Scientist: The target is a type II toxin-antitoxin system RelE/ParE family toxin from Alphaproteobacteria, or possibly one domain of it.

Target sequence: MALPLVSSFSYYGESDAGAIKSDVKNTYDAGTSRLKARTLSRLKILAGLPRSQWHEGYFKKLSGACEGLWEIRFEADNVQQRPLGFHISDSEFVILYWAREKGDKFVPKKACEIALRRKAQVLNNGNLKHALWLALE

Starting nanobody, numbered sequentially along the chain: QVQLQESGGGLVQPGGSLRLSCAASGSTFSFPIMGWYRQAPGKQRELVAAINNIGGTKYADSVKGRFTISRDNAKNTVYLQMNSLKPEDTAVYYCTAFSLRTLERYWGQGTQVTVSS

The two are predicted to dock like this:
């Protein structure tokens, strides 16, 4: 049985006084047109391919200390962008932490630890993920 | 060629209800996000409601509790149930859909909603 295509994207965020606080969302919103365009291009590929056809050039299933996470891979503004996330369902991917990579190491070094902690939090509390409303404003 | 066609607008008295529909045609792909914007004369177009393909919804503060967005994914159709309508809701309502396939946001031609005694 083939897995359904990812059709929805969400991001990690906490609520504070009715507002969403999210370093993931802030990174996207504050990004250049180039960062946003390349993010959308990768999400387009994710949504267009079965998970079995995801390739390491664009998406990588992580292992070891980062087991349980995927990384989305692209360059924008001379920075290797590495949003980290996981599939919360067959059709929904949650971006947990917006990491970067220098010299084959995540920046910050604890990126996977942070993302894995957020994964556990989201699985326990659906109020810690929020729909990414692409192209709405 | 994707086309969005709105229907269900009209004239209604304050406190009344209307149900808008918007059908997408000309594509074989679904839209991860569909929604409604509105524009009153002399004002900027504003988001009213949006829905994703897993039931997540978003509403403008001015319509929360009164409007409900829903969708039928099999028909590529989005609906807006508008209850407790106020004169301030008078506007042209536009359907919108976003496609990750084309990276484009599509717009309907709009349907007029007028709330007046």
């Amino acid at each position: 049985m083939a897995l359904p295509l990812v059709s929805s994207f969400s991001y990690y965020g906490e609520s504070d006084a009715g507002a969403i606080k999210s370093d993931v969302k802030n990174t996207y919103d504050a990004g250049t047109s180039r960062l946003k365009a390349r993010t959308l291009s990768r999400l387009k590929i994710l949504a267009g391919l079965p998970r079995s056809q995801w390739h390491e050039g664009y998406f990588k299933k992580l292992s070891g200390a980062c087991e349980g996470l995927w990384e989305i891979r692209f360059e924008a503004d001379n920075v290797q962008q590495r949003p980290l996330g996981f599939h919360i369902s067959d059709s929904e991917f949650v971006i947990l932490y917006w990491a970067r990579e220098k010299g084959d190491k995540f920046v910050p070094k604890k990126a996977c630890e942070i993302a894995l902690r957020r994964k556990a939090q989201v699985l326990n509390n659906g109020n810690l993920k929020h729909a990414l409303w692409l192209a709405l404003e | 060629q994707v086309q969005l066609q709105e229907s269900g607008g009209g004239l209604v008295q304050p406190g009344g209800s209307l149900r808008l529909s918007c059908a997408a045609s000309g594509s074989t792909f679904s839209f991860p996000i569909m929604g409604w914007y509105r524009q009153a004369p002399g004002k900027q177009r504003e988001l009213v409601a949006a829905i994703n393909n897993i039931g997540g919804t978003k509403y403008a503060d001015s319509v929360k509790g009164r409007f409900t967005i829903s969708r039928d994914n099999a028909k590529n159709t989005v609906y807006l149930q508008m209850n407790s309508l106020k004169p301030e809701d008078t506007a042209v309502y536009y359907c919108t859909a976003f496609s990750l396939r084309t990276l484009e946001r599509y717009w309907g031609q709009g349907t007029q909603v007028t709330v007046s005694s």

The structures and binding effects here are all model predictions, not experimental findings.

In the binder, CDR2 Asn52 rests against the target's Trp133, and the backbone of CDR3 Arg101 hydrogen-bonds to the target's Lys44. Tell me if N52K+R101E compromises binding.

Colleague: Yes, predicted binding is badly compromised, and the complex has no reliable placement. Lysine may be too long beside the tryptophan, but either substitution could be responsible.

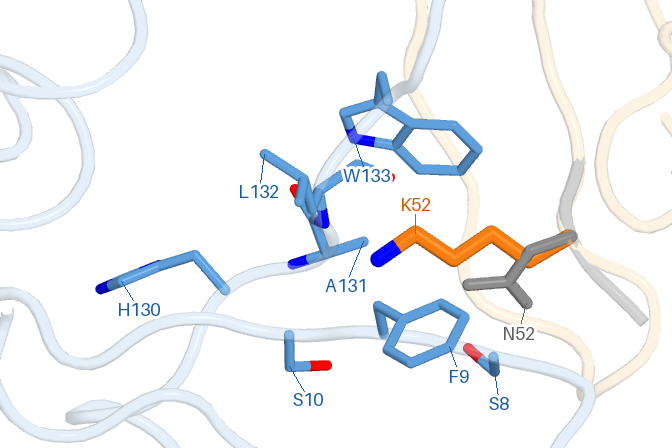
N52K overlaid on the baseline pose near target Ser8, Ala131 and Trp133, with the old side chain gray, the new one orange and target residues blue. Dashes in these pictures mark polar contacts in a single prediction; the text counts only contacts that most of the models share.

Scientist: Say we engineer A50V into CDR2, where alanine touches the target's Trp133. Gain, loss, or no real change?

Colleague: A large predicted loss, with no dependable pose. Valine adds just two methyl groups, which suggests there is very little room against that ring.

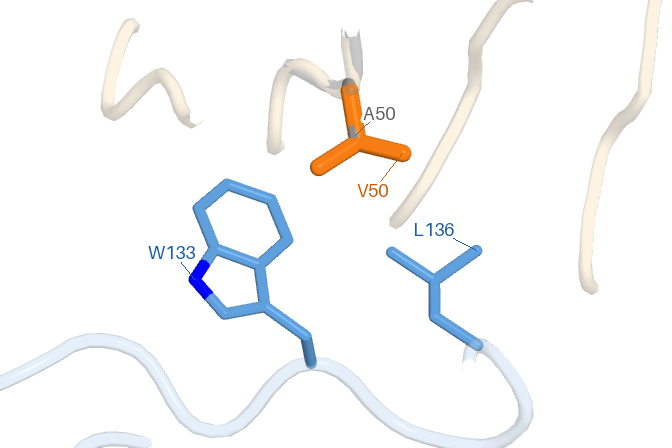
A50V overlaid on the baseline pose, with target Trp133 and Leu136.

Scientist: In CDR3, Phe98 lies against the target's Leu134 and Ala135, while Leu100 meets its Phe9, Leu43, Lys44 and Leu134. Does F98T+L100Y do anything to binding?

Colleague: Yes, it is predicted to weaken it, and the pose becomes uncertain. Both substitutions bring hydroxyls to a largely hydrophobic surface, which may be costly, though their effects can't be separated.

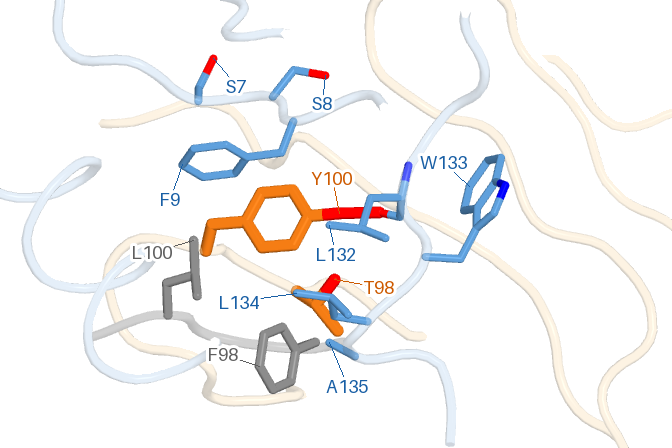
F98T+L100Y, with target Phe9, Trp133, Leu134 and Ala135.

Scientist: I need a binder at least as good as the baseline. Does F98R, replacing that ring beside the target's Leu134 and Ala135, clear the bar?

Colleague: No, it falls far short in the predictions, with no convincing binding arrangement. A flexible, charged arginine is probably a poor replacement for a ring lying on nonpolar side chains.

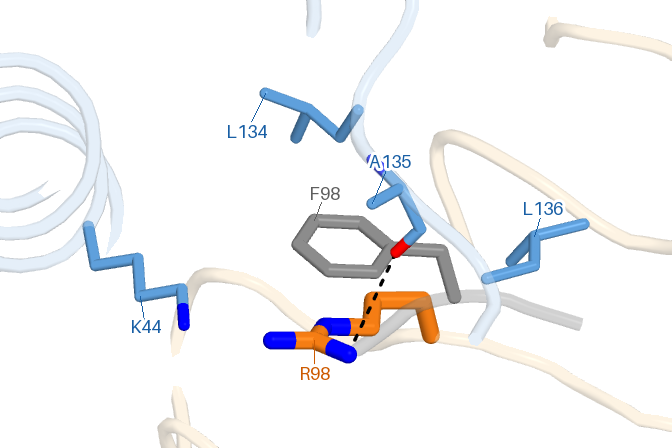
F98R, with target Lys44, Leu134, Ala135 and Leu136.

Scientist: Does A50S+F98L make this a weaker binder? It alters the contact with the target's Trp133 and those with its Leu134 and Ala135.

Colleague: Yes, the modelled binding is much weaker, and the pose is unreliable. Serine adds polarity by the tryptophan, while leucine stays hydrophobic but lacks the flat ring. Either could matter.

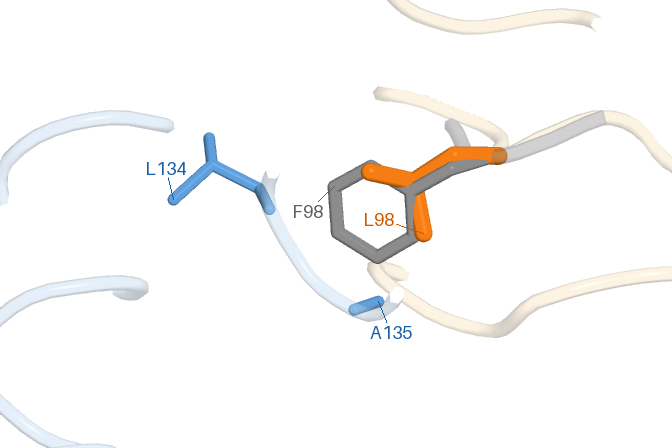
F98L overlaid on the baseline pose, with target Leu134 and Ala135.

Scientist: Gly56 in CDR2 only grazes the target's Trp133. Does the G56D variant hold onto the target as well as before?

Colleague: Yes, and it is predicted to hold better, so it becomes the baseline. Asp56 settles against the target's Ala131 and Trp133. That added contact apparently outweighs both a like charge nearby, the target's Glu92, and the loss of binder Asn53's hydrogen bond to the backbone of target Ser7.

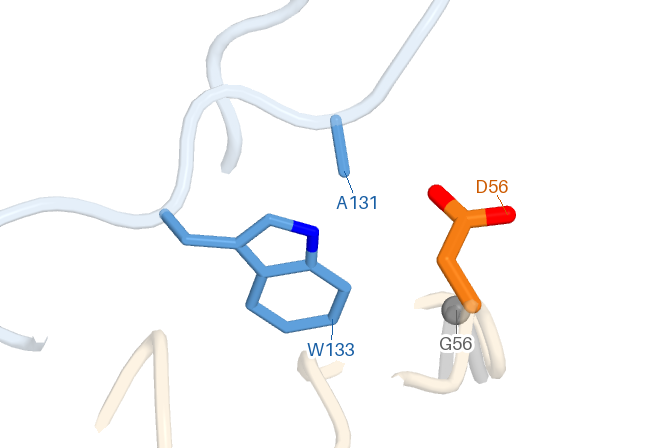
G56D, with target Ala131 and Trp133.

Scientist: Tell me if D56P compromises binding, given that the aspartate touches the target's Ala131 and Trp133 and sits near its Glu92.

Colleague: Yes, predicted binding drops. Proline removes the like charge and keeps the Ala131 contact, but loses Trp133. Binder Asn53 and Arg101 gain hydrogen bonds to the target backbone, yet these don't compensate. The tryptophan contact may matter more, or proline may constrain the loop.

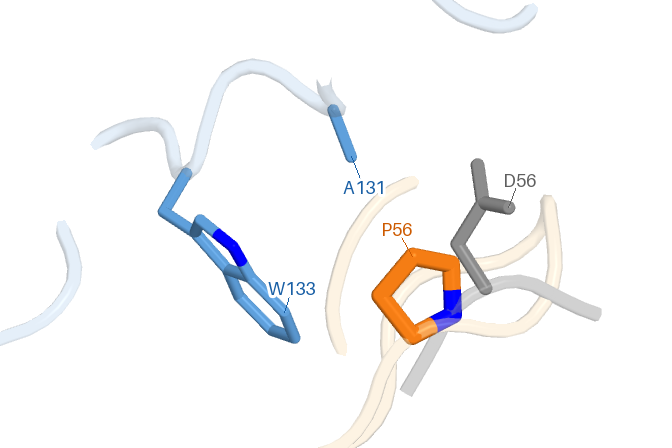
D56P, with target Ala131 and Trp133.

Scientist: CDR3 Arg105 hydrogen-bonds to the backbone of the target's Ala135 and lies against that residue and Leu136. With R105E, gain, loss, or no real change?

Colleague: A predicted loss. Glutamate only brushes Ala135, and the binder's framework Tyr37 loses its hydrogen bond to the backbone of target Leu136. Glutamate cannot donate a hydrogen bond as arginine does, which likely loosens the hold on the target's tail.

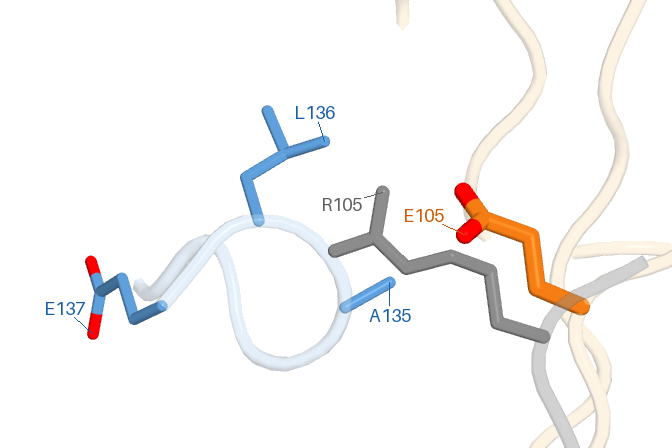
R105E, with target Ala135, Leu136 and Glu137.

Scientist: Does D56W+L103Q do anything to binding? Asp56 contacts the target's Ala131 and Trp133, and CDR3 Leu103 leans on its Lys44.

Colleague: Yes, it sharply weakens predicted binding and leaves the pose in doubt. Tryptophan may crowd position 56, or glutamine may be too polar at 103.

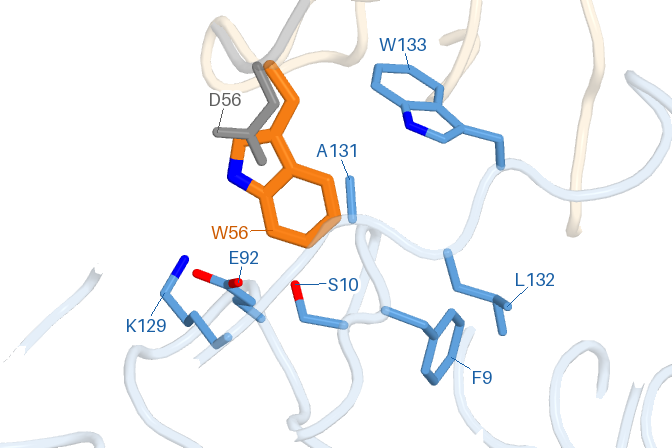
D56W overlaid on the baseline pose, with target Glu92, Lys129, Ala131 and Trp133.

Scientist: In CDR2, Asn52 presses on the target's Trp133, while Thr57 hardly reaches it. Does N52D+T57A at least match the baseline?

Colleague: No, it is predicted to fall well below, with no trustworthy pose. Asn52 has the closer contact, so a charge there is the likelier cause, but this pair doesn't isolate it.

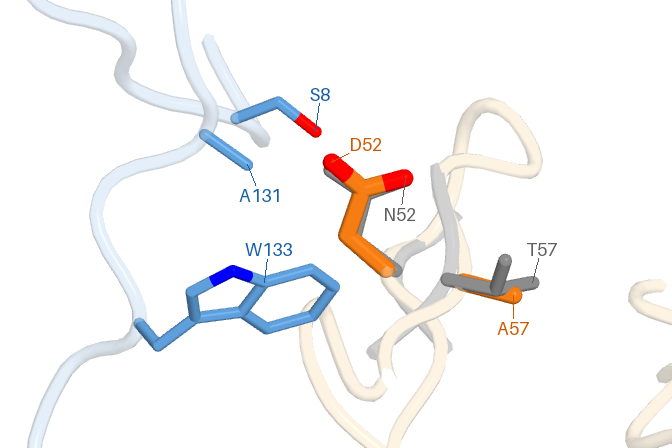
N52D+T57A overlaid on the baseline pose, with target Ser8, Ala131 and Trp133.

Scientist: Does F98S, shrinking the side chain that covers the target's Leu134 and Ala135, make this a weaker binder?

Colleague: Yes, weaker by prediction. Serine still touches Ala135 and hydrogen-bonds to its backbone, and binder Arg105 gains a bond to the backbone of target Leu136. But the Leu134 contact goes, as does some CDR2 packing on the target's Ser7 and Ser8. Extra hydrogen bonds seem unable to replace the ring.

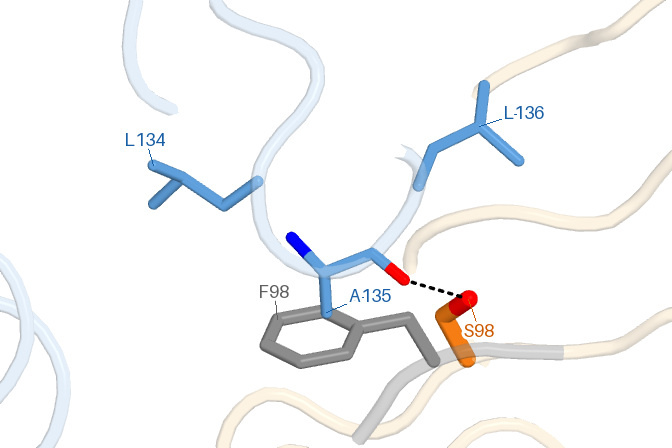
F98S, with target Leu134, Ala135 and Leu136.

Scientist: Pro32 in CDR1 just skims the target's Ser7. Does the P32S variant hold on as well as before?

Colleague: Yes, and better in the predictions, so P32S joins G56D in the baseline. Serine is just as marginal a contact. Binder Asn53 regains its hydrogen bond to the Ser7 backbone, while Leu100 loses touch with target Ala47. Removing proline might let the loops settle differently, but the contacts don't clearly explain the gain.

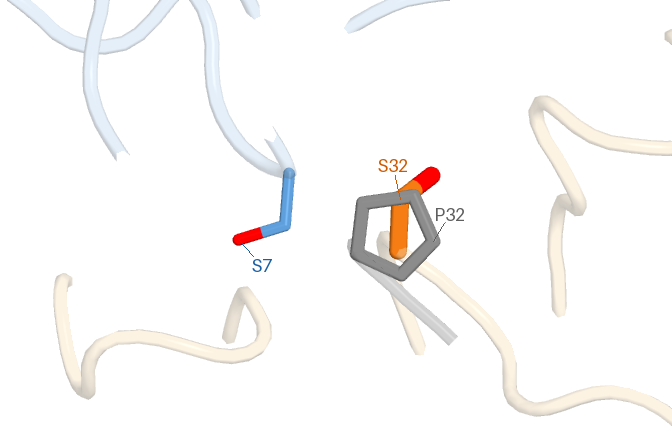
P32S, with target Ser7.

Scientist: CDR2 Ile54 sits against the target's Ser8 and Glu92. Tell me if I54H compromises binding.

Colleague: Yes, modelled binding declines. Histidine keeps both contacts and adds a hydrogen bond to Glu92, but neighbouring Asn53 loses one to the target's Ser7. The new bond may not repay that disturbance.

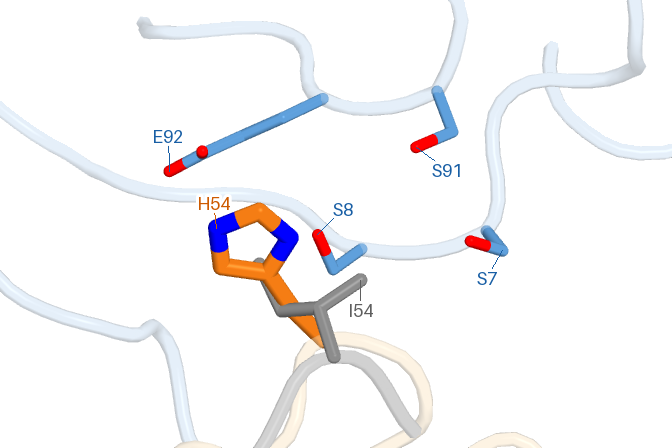
I54H, with target Ser7, Ser8, Ser91 and Glu92.

Scientist: Say we lengthen the acid that touches the target's Ala131 and Trp133, with D56E. Gain, loss, or no real change?

Colleague: A large predicted loss, and the pose is no longer dependable. The charge is the same, so reach is the probable issue. An extra methylene could spoil the fit or bring the acid closer to the target's Glu92.

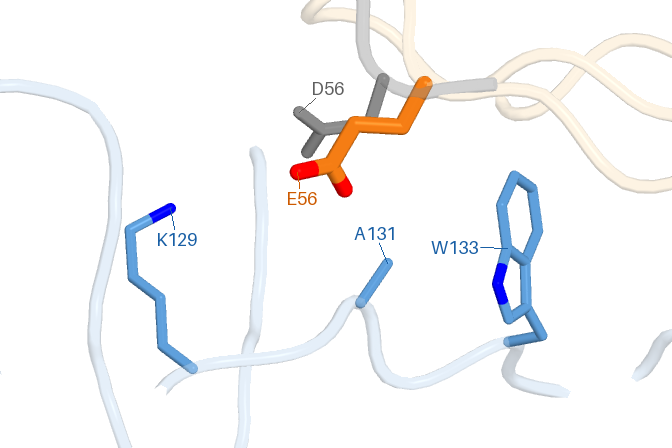
D56E, with target Lys129, Ala131 and Trp133.

Scientist: Leu103 now rests on Leu40 and Lys44 in a target helix. Does L103F do anything to binding?

Colleague: Yes, it is expected to weaken it. The ring keeps both contacts and also reaches the target's Leu43 and Leu134, while binder Ile54 and Asp56 draw away from target Glu92. The bulk may shift the whole binder, though the added contacts alone wouldn't suggest a loss.

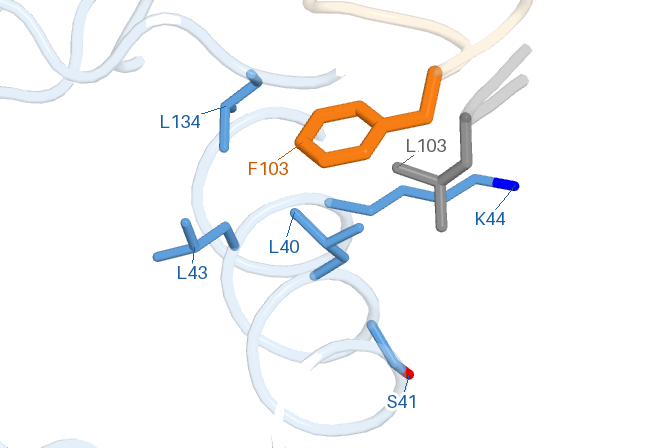
L103F, with target Leu40, Leu43, Lys44 and Leu134.

Scientist: Does L103F+R105H reach the baseline's standard? Besides changing the leucine on the target's Leu40 and Lys44, it replaces the arginine that bonds to its Ala135 backbone and touches Leu136.

Colleague: No, it falls short in the predictions. Phe103 meets the target's Leu43, Lys44 and Leu134. His105 touches Ala135 without the hydrogen bond, perhaps being too short, and binder Tyr37 and Asn53 lose their bonds to the target backbone. L103F already fares worse alone, so histidine's share is unclear.

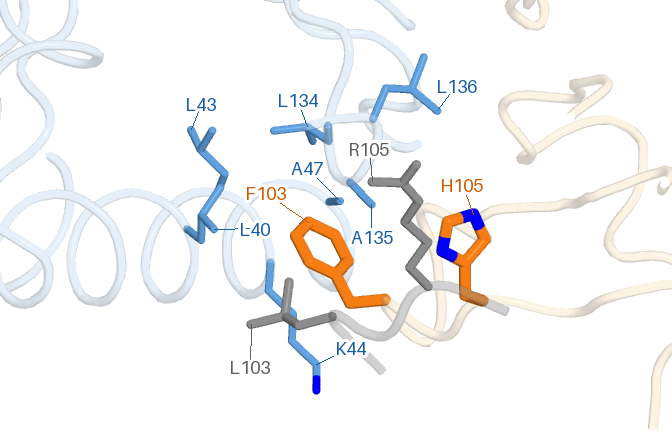
L103F+R105H, with target Leu43, Lys44, Leu134, Ala135 and Leu136.

Scientist: Asn53 touches the target's Ser7 and hydrogen-bonds to its side chain and backbone, while Leu100 contacts the target's Phe9 and Leu134. Does N53T+L100W make this a weaker binder?

Colleague: No, a stronger one by prediction, and both substitutions enter the baseline. Thr53 hydrogen-bonds to Ser7 and Ser8. Trp100 spreads across the target's Phe9, Leu40, Leu43, Leu132 and Leu134, although binder Ile33 and Phe98 lose contact with Leu134. Filling that hydrophobic patch plausibly helps, but neither substitution can be credited alone.

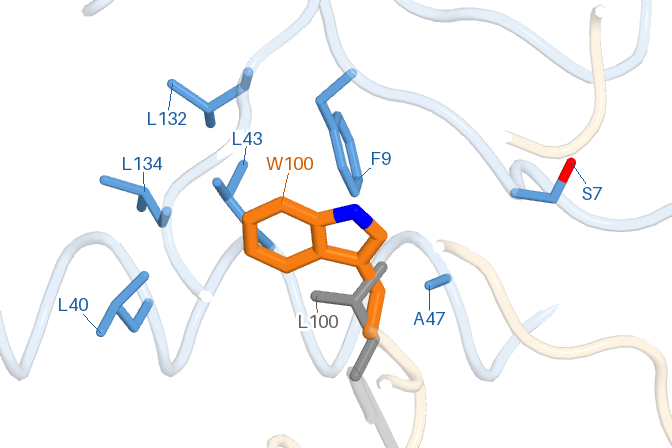
L100W, with target Phe9, Leu40, Leu43, Leu132 and Leu134.

Scientist: Asn52 still lies against the target's Trp133. With N52D by itself, does the binder hold on as well as before?

Colleague: No, its predicted hold is far weaker. Asp52 keeps the Trp133 contact, but binder Asp56 loses both Ala131 and Trp133. Two nearby acids may repel each other and distort CDR2, which would also fit the N52D+T57A result.

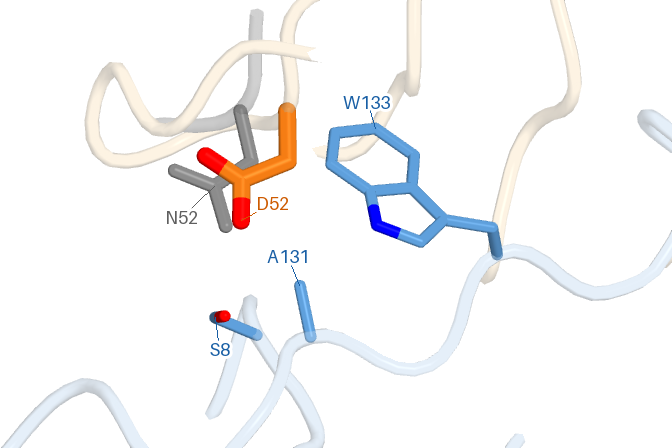
N52D, with target Ser8, Ala131 and Trp133.

Scientist: Which candidate is best overall?

Colleague: The one carrying P32S+N53T+G56D+L100W. It is predicted to bind far better than the starting design, with a confidently modelled interface.

Its sequence is: QVQLQESGGGLVQPGGSLRLSCAASGSTFSFSIMGWYRQAPGKQRELVAAINTIGDTKYADSVKGRFTISRDNAKNTVYLQMNSLKPEDTAVYYCTAFSWRTLERYWGQGTQVTVSS

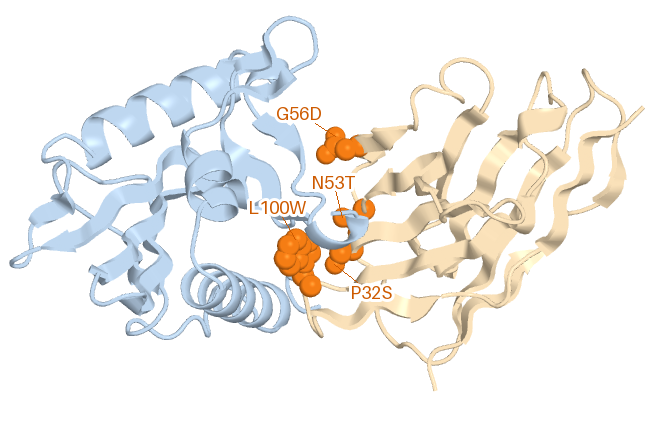
The whole final complex, with the target pale blue, the binder pale orange and the side chains that differ from the start as orange spheres.

Scientist: What does this target want from a binder?

Colleague: The predictions favor a close fit around its tail, from Trp133 to Leu136. Binder Ile33, Ala50, Asn52, Asp56 and Lys58 surround Trp133, with a preference for a tiny side chain at 50, neutral asparagine at 52 and a short aspartate at 56. Framework Tyr37 and Leu47 lie against Leu136. At the target's Ala135, they favor an aromatic ring from position 98 and arginine's hydrogen bond from 105.

They also favor tryptophan at 100, on the hydrophobic patch around the target's Phe9, Leu43 and Leu134, paired with threonine at 53 to bond with its Ser7 and Ser8. Serine is preferred to proline at 32, and the aliphatic Ile54 and Leu103 outdo the rings tried there.

They argue against extra bulk at 50 or 103, an acid at 52 or 105, proline or glutamate at 56, and a small polar or charged residue at 98. A new hydrogen bond or a broader contact is no guarantee of better predicted binding, especially when it disturbs the fit elsewhere.